Engineer: The target is an SCP2 sterol-binding domain-containing protein from Pedomonas: MTLAELTEKLRGKAREDLGLRKTIKLDFGNEGIIRFDGTTTPNTVSNDDGPADCTIKVKLADFLDIMTGRKSAQAAFLFGKVRVEGDMGVAMQLSRLVG

The starting antibody Fv, with its heavy (HC) and light (LC) chains each numbered sequentially: VH: EVKLEESGGGLVQPGGSMKLSCAASGFDLSYLDMDWVRQSPEKGLEWVAEIKEKEDNYATNYAESVKGRFTISRDDSRSVVYLQMNNLKPEDTGIYYCTGFFAFYWGQGTTLTVSS VL: DIVLTQSPASLAVSLGQRATISCRASESTVISDGNALNWFQQKAGQPPKFLIYATTRRASGVPARFSGSGSGTDFSLIIHPVEEDDTAVYFCQQHVSNTWTFGGGTKLEIK

Predicted complex (target, then binder):
């Protein structure tokens, strides 16, 4: 799954109004960025960089494994595969976006 | 903000029972494994019990010292985790902490004293 | 089961100096995806606070003067420079095979 395909999948999910009132940035390093804005109506998703309430740094492949259930999100964080900057409470709600 | 708040501790006689509660707010409890950890001067920090998230069918694990006497449970709709403690012994005395996200979040603790 | 042995049991360090706390695991804590050893800080009258995870990573809000290192069975928490607010007990911890094991703790005092 490419960044573009993942972006469209998450954009489709965002149209359902996930109840998030915060911004989350998925930072895949050199593979790009997906930014979710839960503060707008409808919620929006873009590939533009910018500030966010929570930034999650992870390799795209590891994120896809987490999203598909092949890896535990909690374990990936504890073993250093995922780094969280900013509001940890927002990071814990990521499942609303991907689940 | 993530918040965990324990309640239900107190003084109980050996052989007695007590139920602890942990109220969670600021996150969706259904996606997290939850644990109880206790602390005493004699044994330090001691893991007690785990209850897995909904996706893992709420599977439970217990420390050998409490197996058969303690039962961990949860009600995700009310955002609460419980610890039912039966046949209490003096060595169960300590501060009981509710923890989430592999101990990134701790409550303030509730004190259990098992004494005649 | 992994046994975590901390040393020293207590130490007193002058303000601004380096404190080094050791944790030895009875067997390797490295698994296929990384290191599992963590550090907690507990101040008097408070619950433990997550300090270092994945051996080297600071939890959110933890100052840069705290660092973790090590691999295999030998791990260290380093505090440099030590400040008065660092008076606490420090615990190492591992989470492997659905169990948790804590070290016995190291009491740090500022002299």

Analyst: Every structure and binding change here is a model's prediction rather than a measurement.

Engineer: What comes of tryptophan in place of HC Phe102, tyrosine in place of LC Asp33 and arginine in place of LC Tyr53?

Analyst: Predicted binding is reduced. Neither this variant nor the starting design docks convincingly, so contacts offer no explanation. The start remains the baseline.

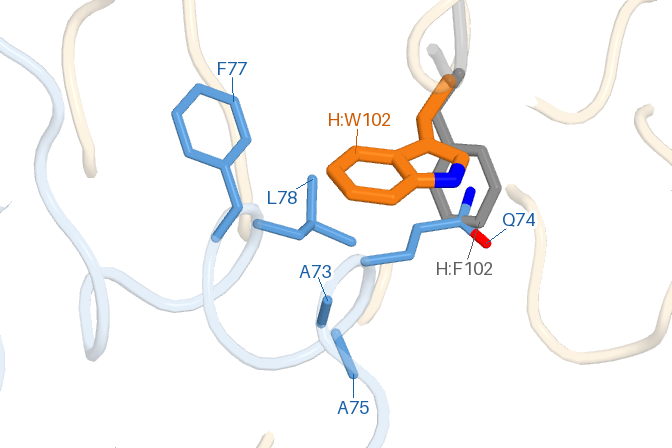
Tryptophan in place of HC Phe102 near target Gln74, Phe77 and Leu78, with the old side chain gray, the new one orange and the target blue. Throughout, dashed lines are the polar contacts of just the one model drawn; the text counts only contacts that most of the models share.

Engineer: And tyrosine in place of LC His95, in CDR-L3?

Analyst: That is favored by the calculation and becomes the baseline. A credible binding mode emerges, with LC Tyr95 against Leu78 on a target helix. The larger, less polar ring probably covers that leucine better than histidine can.

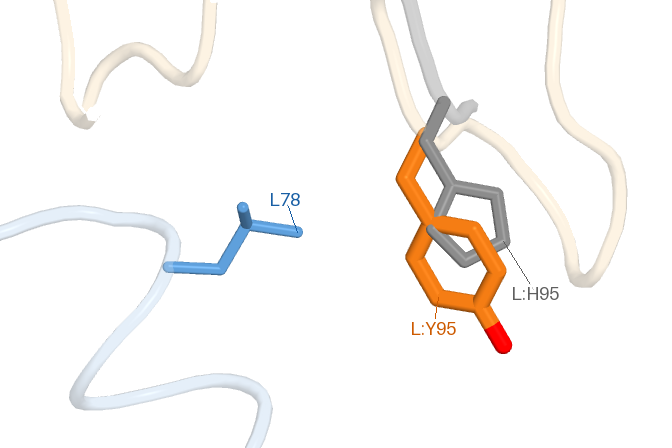
Tyrosine in place of LC His95, with target Leu78.

Engineer: What about these HC replacements together: glutamate in place of Asp28, valine in place of Leu32, tryptophan in place of Asp33 and arginine in place of Glu55?

Analyst: The variant is predicted to bind better, and all are carried forward. HC Trp33 keeps the aspartate's contact with target Gln74, hydrogen-bonds to it through the backbone and also covers target Ser72. HC Arg55 donates a hydrogen bond to the backbone of target Ile66, where glutamate made no lasting contact. HC Val32 still meets target Met92, while HC Glu28 gives up a faint contact with target Arg96. The tryptophan and arginine are plausible contributors, but neither is isolated.

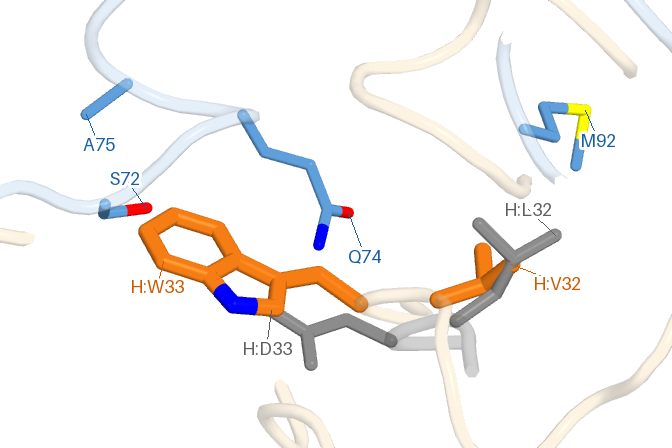
Tryptophan in place of HC Asp33 and valine in place of HC Leu32, with target Ser72, Gln74 and Met92.

Engineer: How about glycine in place of both HC Phe104 and LC Ala54, with arginine in place of LC Tyr53?

Analyst: That is expected to hurt, so the baseline stands. HC Phe104 lies against target Phe77 and Met88, and glycine has no side chain to fill that hydrophobic space. LC Arg53 still reaches target Phe77, but LC Gly54 loses the alanine's light contacts, and LC Arg57 comes away from target Gly80. Lost nonpolar packing is a likely cause.

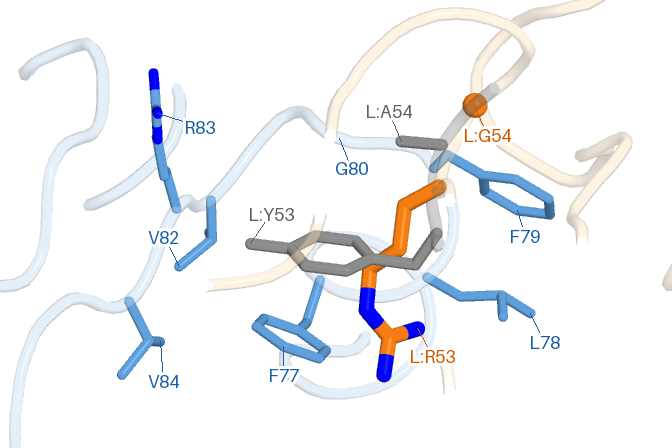
Arginine in place of LC Tyr53 and glycine in place of LC Ala54, with target Phe77 to Gly80 and Val82 to Val84.

Engineer: Suppose we put phenylalanine in place of HC Tyr105 and alanine in place of LC Ser32.

Analyst: Predicted binding is essentially unchanged, and neither is kept. Either ring at HC 105 rests on target Met88 and Met92. LC Ser32 only grazes target Lys81, so the alanine has little to lose.

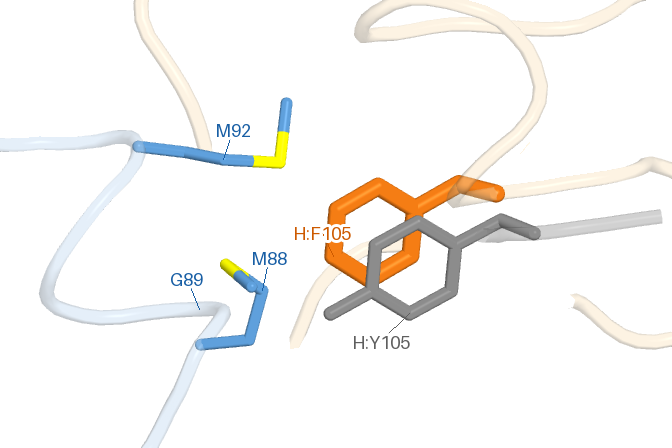
Phenylalanine in place of HC Tyr105, with target Met88, Gly89 and Met92.

Engineer: What of serine in place of HC Glu53, glycine in place of LC Asp33 and isoleucine in place of LC Arg57?

Analyst: The set is predicted to be tolerated, without displacing the baseline. HC 53 loses its hydrogen bond to target Gln74, and LC 33 its salt bridge to target Lys81. LC Ile57 gives up arginine's hydrogen bond to the target Gly80 backbone, but rests against target Arg83 without a competing positive charge. LC Tyr53 gains a hydrogen bond to the target Val84 backbone. Gains may offset losses, or the lost bonds may count for little.

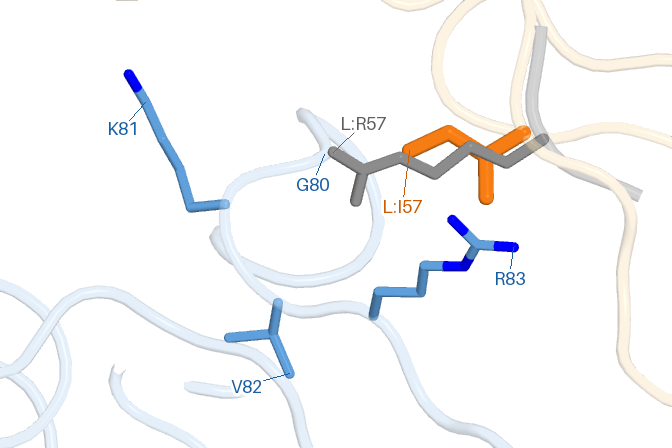
Isoleucine in place of LC Arg57, with target Gly80 to Arg83.

Engineer: In CDR-H1, what about valine in place of HC Phe27 and phenylalanine in place of HC Tyr31?

Analyst: The calculation is indifferent, so we keep the baseline. The smaller valine still reaches target Met92. HC Phe31 stays on target Ser95 and adds target Arg96, but loses a backbone hydrogen bond to target Gln74. LC Ala36 also picks up target Leu78. These positions seem to allow some variety.

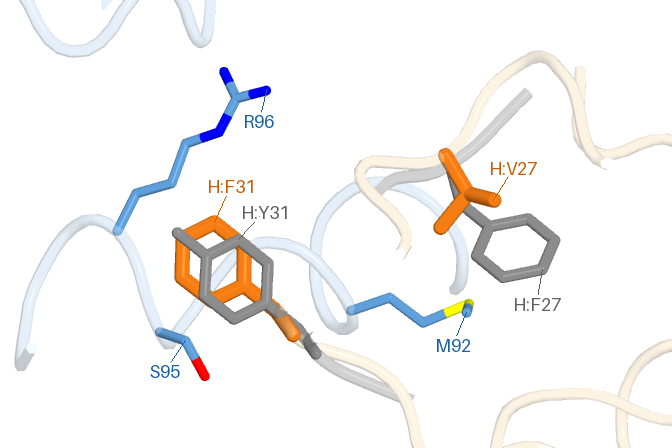
Phenylalanine in place of HC Tyr31 and valine in place of HC Phe27, with target Met92, Ser95 and Arg96.

Engineer: And isoleucine in place of LC Arg57 on its own?

Analyst: Predicted binding holds about level, and the arginine stays. Isoleucine again trades the target Gly80 hydrogen bond for contact with target Arg83, while LC Ala54 settles against target Phe79. Relief from charge repulsion may just pay for the lost bond.

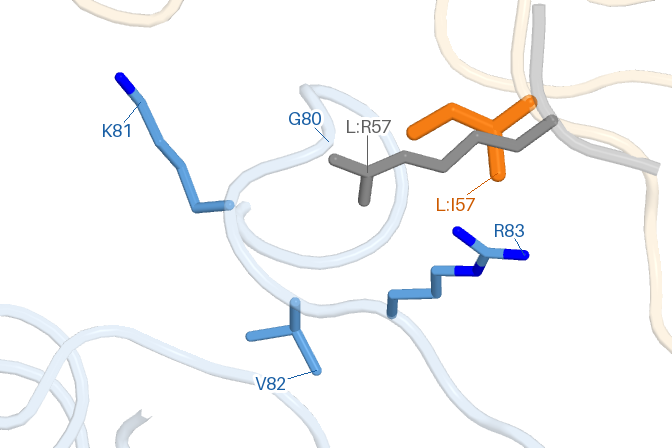
Isoleucine in place of LC Arg57, beside target Gly80, Lys81, Val82 and Arg83.

Engineer: What happens with tryptophan in place of HC Arg55, histidine in place of HC Phe101 and arginine in place of LC Asn38?

Analyst: This is predicted to be severely damaging and is dropped. The model can no longer place the antibody reliably. In the baseline, HC Phe101 nestles among target Gln74, Phe77, Met88 and Met92, a largely nonpolar site that probably suits histidine poorly. However, tryptophan also removes the arginine that bonds to target Ile66, and LC Arg38 puts charge near target Leu78, so the blame cannot be assigned.

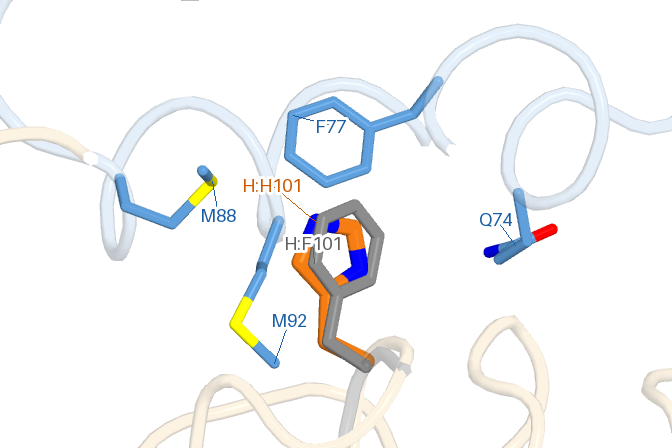
Histidine in place of HC Phe101, with target Gln74, Phe77, Met88 and Met92.

Engineer: How does phenylalanine in place of HC Tyr105 fare alone?

Analyst: It is predicted to be neutral and is not adopted. The ring still lies on target Met88 and Met92, suggesting the hydroxyl matters little.

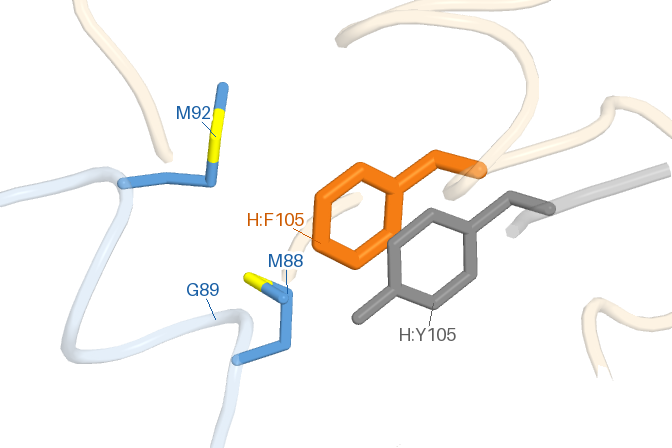
Phenylalanine in place of HC Tyr105, beside target Met88, Gly89 and Met92.

Engineer: What about methionine in place of HC Phe102, in CDR-H3, with isoleucine in place of LC Arg57?

Analyst: Predicted binding is improved, and both join the baseline. Methionine touches the same target residues as phenylalanine, Gln74 and Leu78, though its flexible chain may fit them better. LC Ile57 meets target Arg83 and LC Ala54 meets target Phe79, while LC Asp33 loses its salt bridge to target Lys81. Since isoleucine alone is neutral, the gain probably comes from methionine or from the pairing.

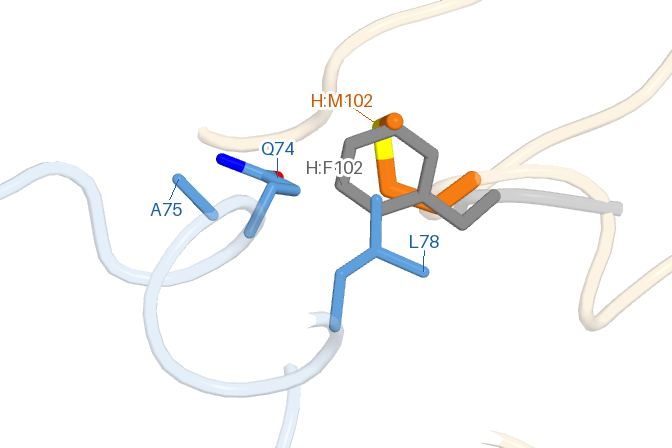
Methionine in place of HC Phe102, with target Gln74, Ala75 and Leu78.

Engineer: And tryptophan in place of HC Phe101, phenylalanine in place of HC Tyr105 and isoleucine in place of LC Thr99?

Analyst: The combination is predicted to be advantageous, and all are kept. HC Trp101 retains the phenylalanine's partners and extends to target Ala73. HC Phe105 stays on both target methionines, losing a hydrogen bond that tyrosine makes to the target Gly89 backbone in this baseline. LC 99 has no stable contact either way. The larger ring at HC 101 is the likeliest contributor, though it is not tested alone.

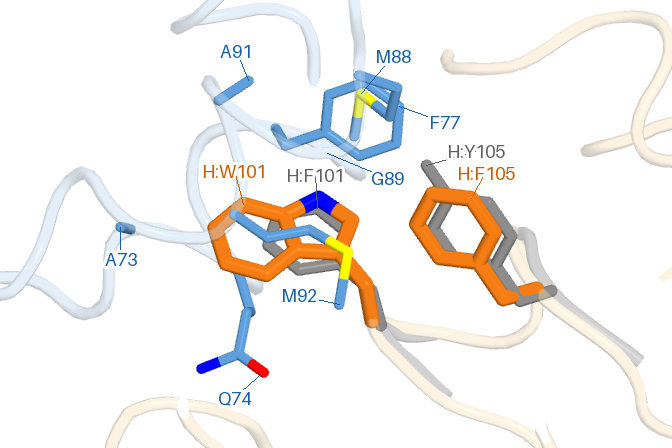
Tryptophan in place of HC Phe101 and phenylalanine in place of HC Tyr105, with target Ala73, Gln74, Phe77, Met88, Gly89 and Met92.

Engineer: What about phenylalanine in place of LC Tyr53, in the framework?

Analyst: It is disfavored by the calculation, so tyrosine stays. The ring keeps target Phe77 and adds target Leu78, but without the hydroxyl it cannot bond to the backbone of Val84 in a target strand. LC Ser60 also loses its hydrogen bond to the target Gly86 backbone. This hydroxyl appears to help anchor the LC.

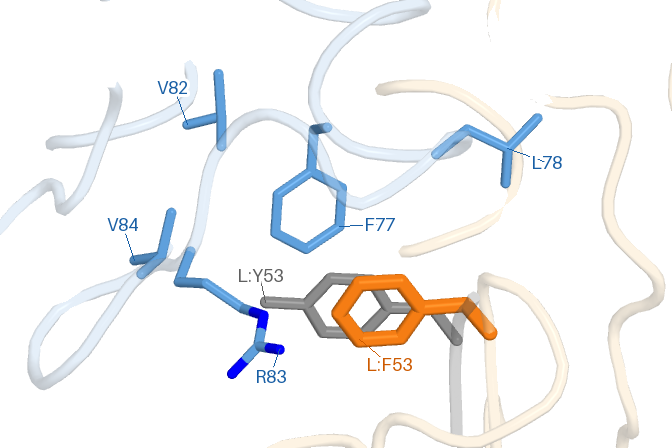
Phenylalanine in place of LC Tyr53, with target Phe77, Leu78 and Val82 to Val84.

Engineer: Take glutamine in place of HC Glu28, leucine in place of HC Trp33 and histidine in place of LC Tyr95.

Analyst: That variant is predicted to bind much worse and is set aside. HC Leu33 keeps the backbone hydrogen bond to target Gln74, but loses tryptophan's packing against it and target Ser72. HC 28 merely skims the target either way. LC His95 still touches target Leu78, yet it reverses a replacement favored on its own, so both ring changes may contribute.

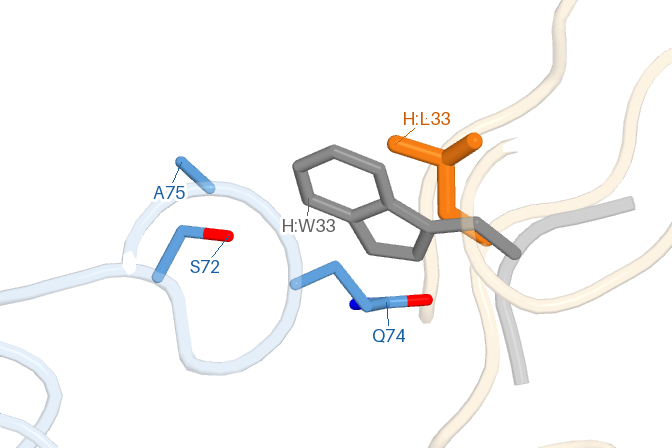
Leucine in place of HC Trp33, with target Ser72, Gln74 and Ala75.

Engineer: What of tyrosine in place of HC Phe27, glutamine in place of HC Met102, proline in place of LC Gly34 and phenylalanine in place of LC Asn38?

Analyst: Predicted binding is sharply reduced, and the baseline stands. HC Gln102 keeps target Leu78 but loses target Gln74, while HC Tyr27 stays on target Met92. LC Phe38 gains a firmer contact with target Leu78, and LC Phe50 reaches target Phe77. However, LC Pro34, Ile31 and Asp33 lose contacts with target Phe79 or Lys81, and HC Trp33 slips off target Ser72. Proline may distort CDR-L1, and glutamine may be too polar beside the leucine.

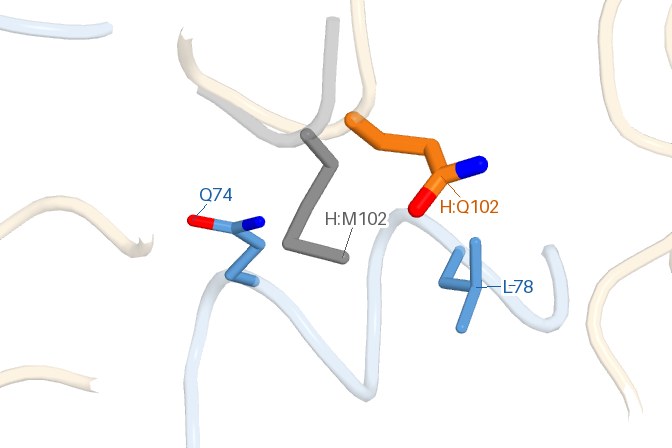
Glutamine in place of HC Met102, with target Gln74 and Leu78.

Engineer: Which design comes out best overall?

Analyst: The baseline carrying HC Glu28, Val32, Trp33, Arg55, Trp101, Met102 and Phe105, with LC Ile57, Tyr95 and Ile99. It is predicted to bind far better than the start, with moderate confidence in the interface: VH: EVKLEESGGGLVQPGGSMKLSCAASGFELSYVWMDWVRQSPEKGLEWVAEIKEKRDNYATNYAESVKGRFTISRDDSRSVVYLQMNNLKPEDTGIYYCTGWMAFFWGQGTTLTVSS VL: DIVLTQSPASLAVSLGQRATISCRASESTVISDGNALNWFQQKAGQPPKFLIYATTIRASGVPARFSGSGSGTDFSLIIHPVEEDDTAVYFCQQYVSNIWTFGGGTKLEIK

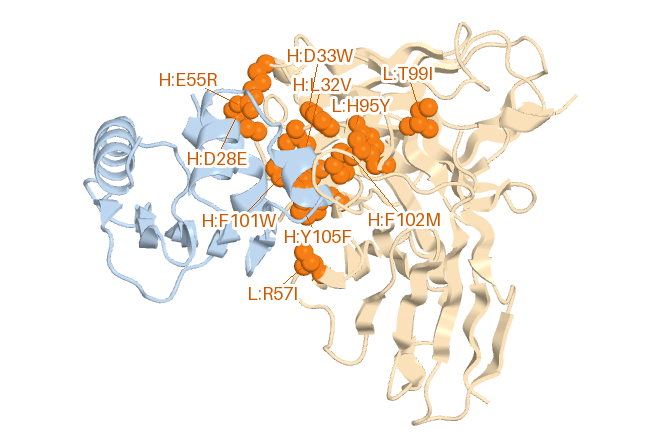
The final complex, with the target pale blue, the binder pale orange and side chains that differ from the start as orange spheres.

Engineer: So what does this target want from a binder?

Analyst: The predictions favor nonpolar coverage of target Phe77, Leu78, Met88 and Met92. That means a large aromatic at HC 101, methionine at HC 102, aromatic rings at HC 104 and 105, and tyrosine at LC 95. Around that core, they favor HC Trp33 over target Ser72 and Gln74, with hydrogen bonds to the target backbone from HC Arg55 and LC Tyr53. The salt bridge to target Lys81 and the hydroxyl at HC 105 appear dispensable.

They argue against removing the LC Tyr53 hydroxyl. On weaker evidence from combined replacements, they also disfavor shrinking HC Trp33 or Phe104, polar side chains at HC 101 or 102, and proline at LC 34.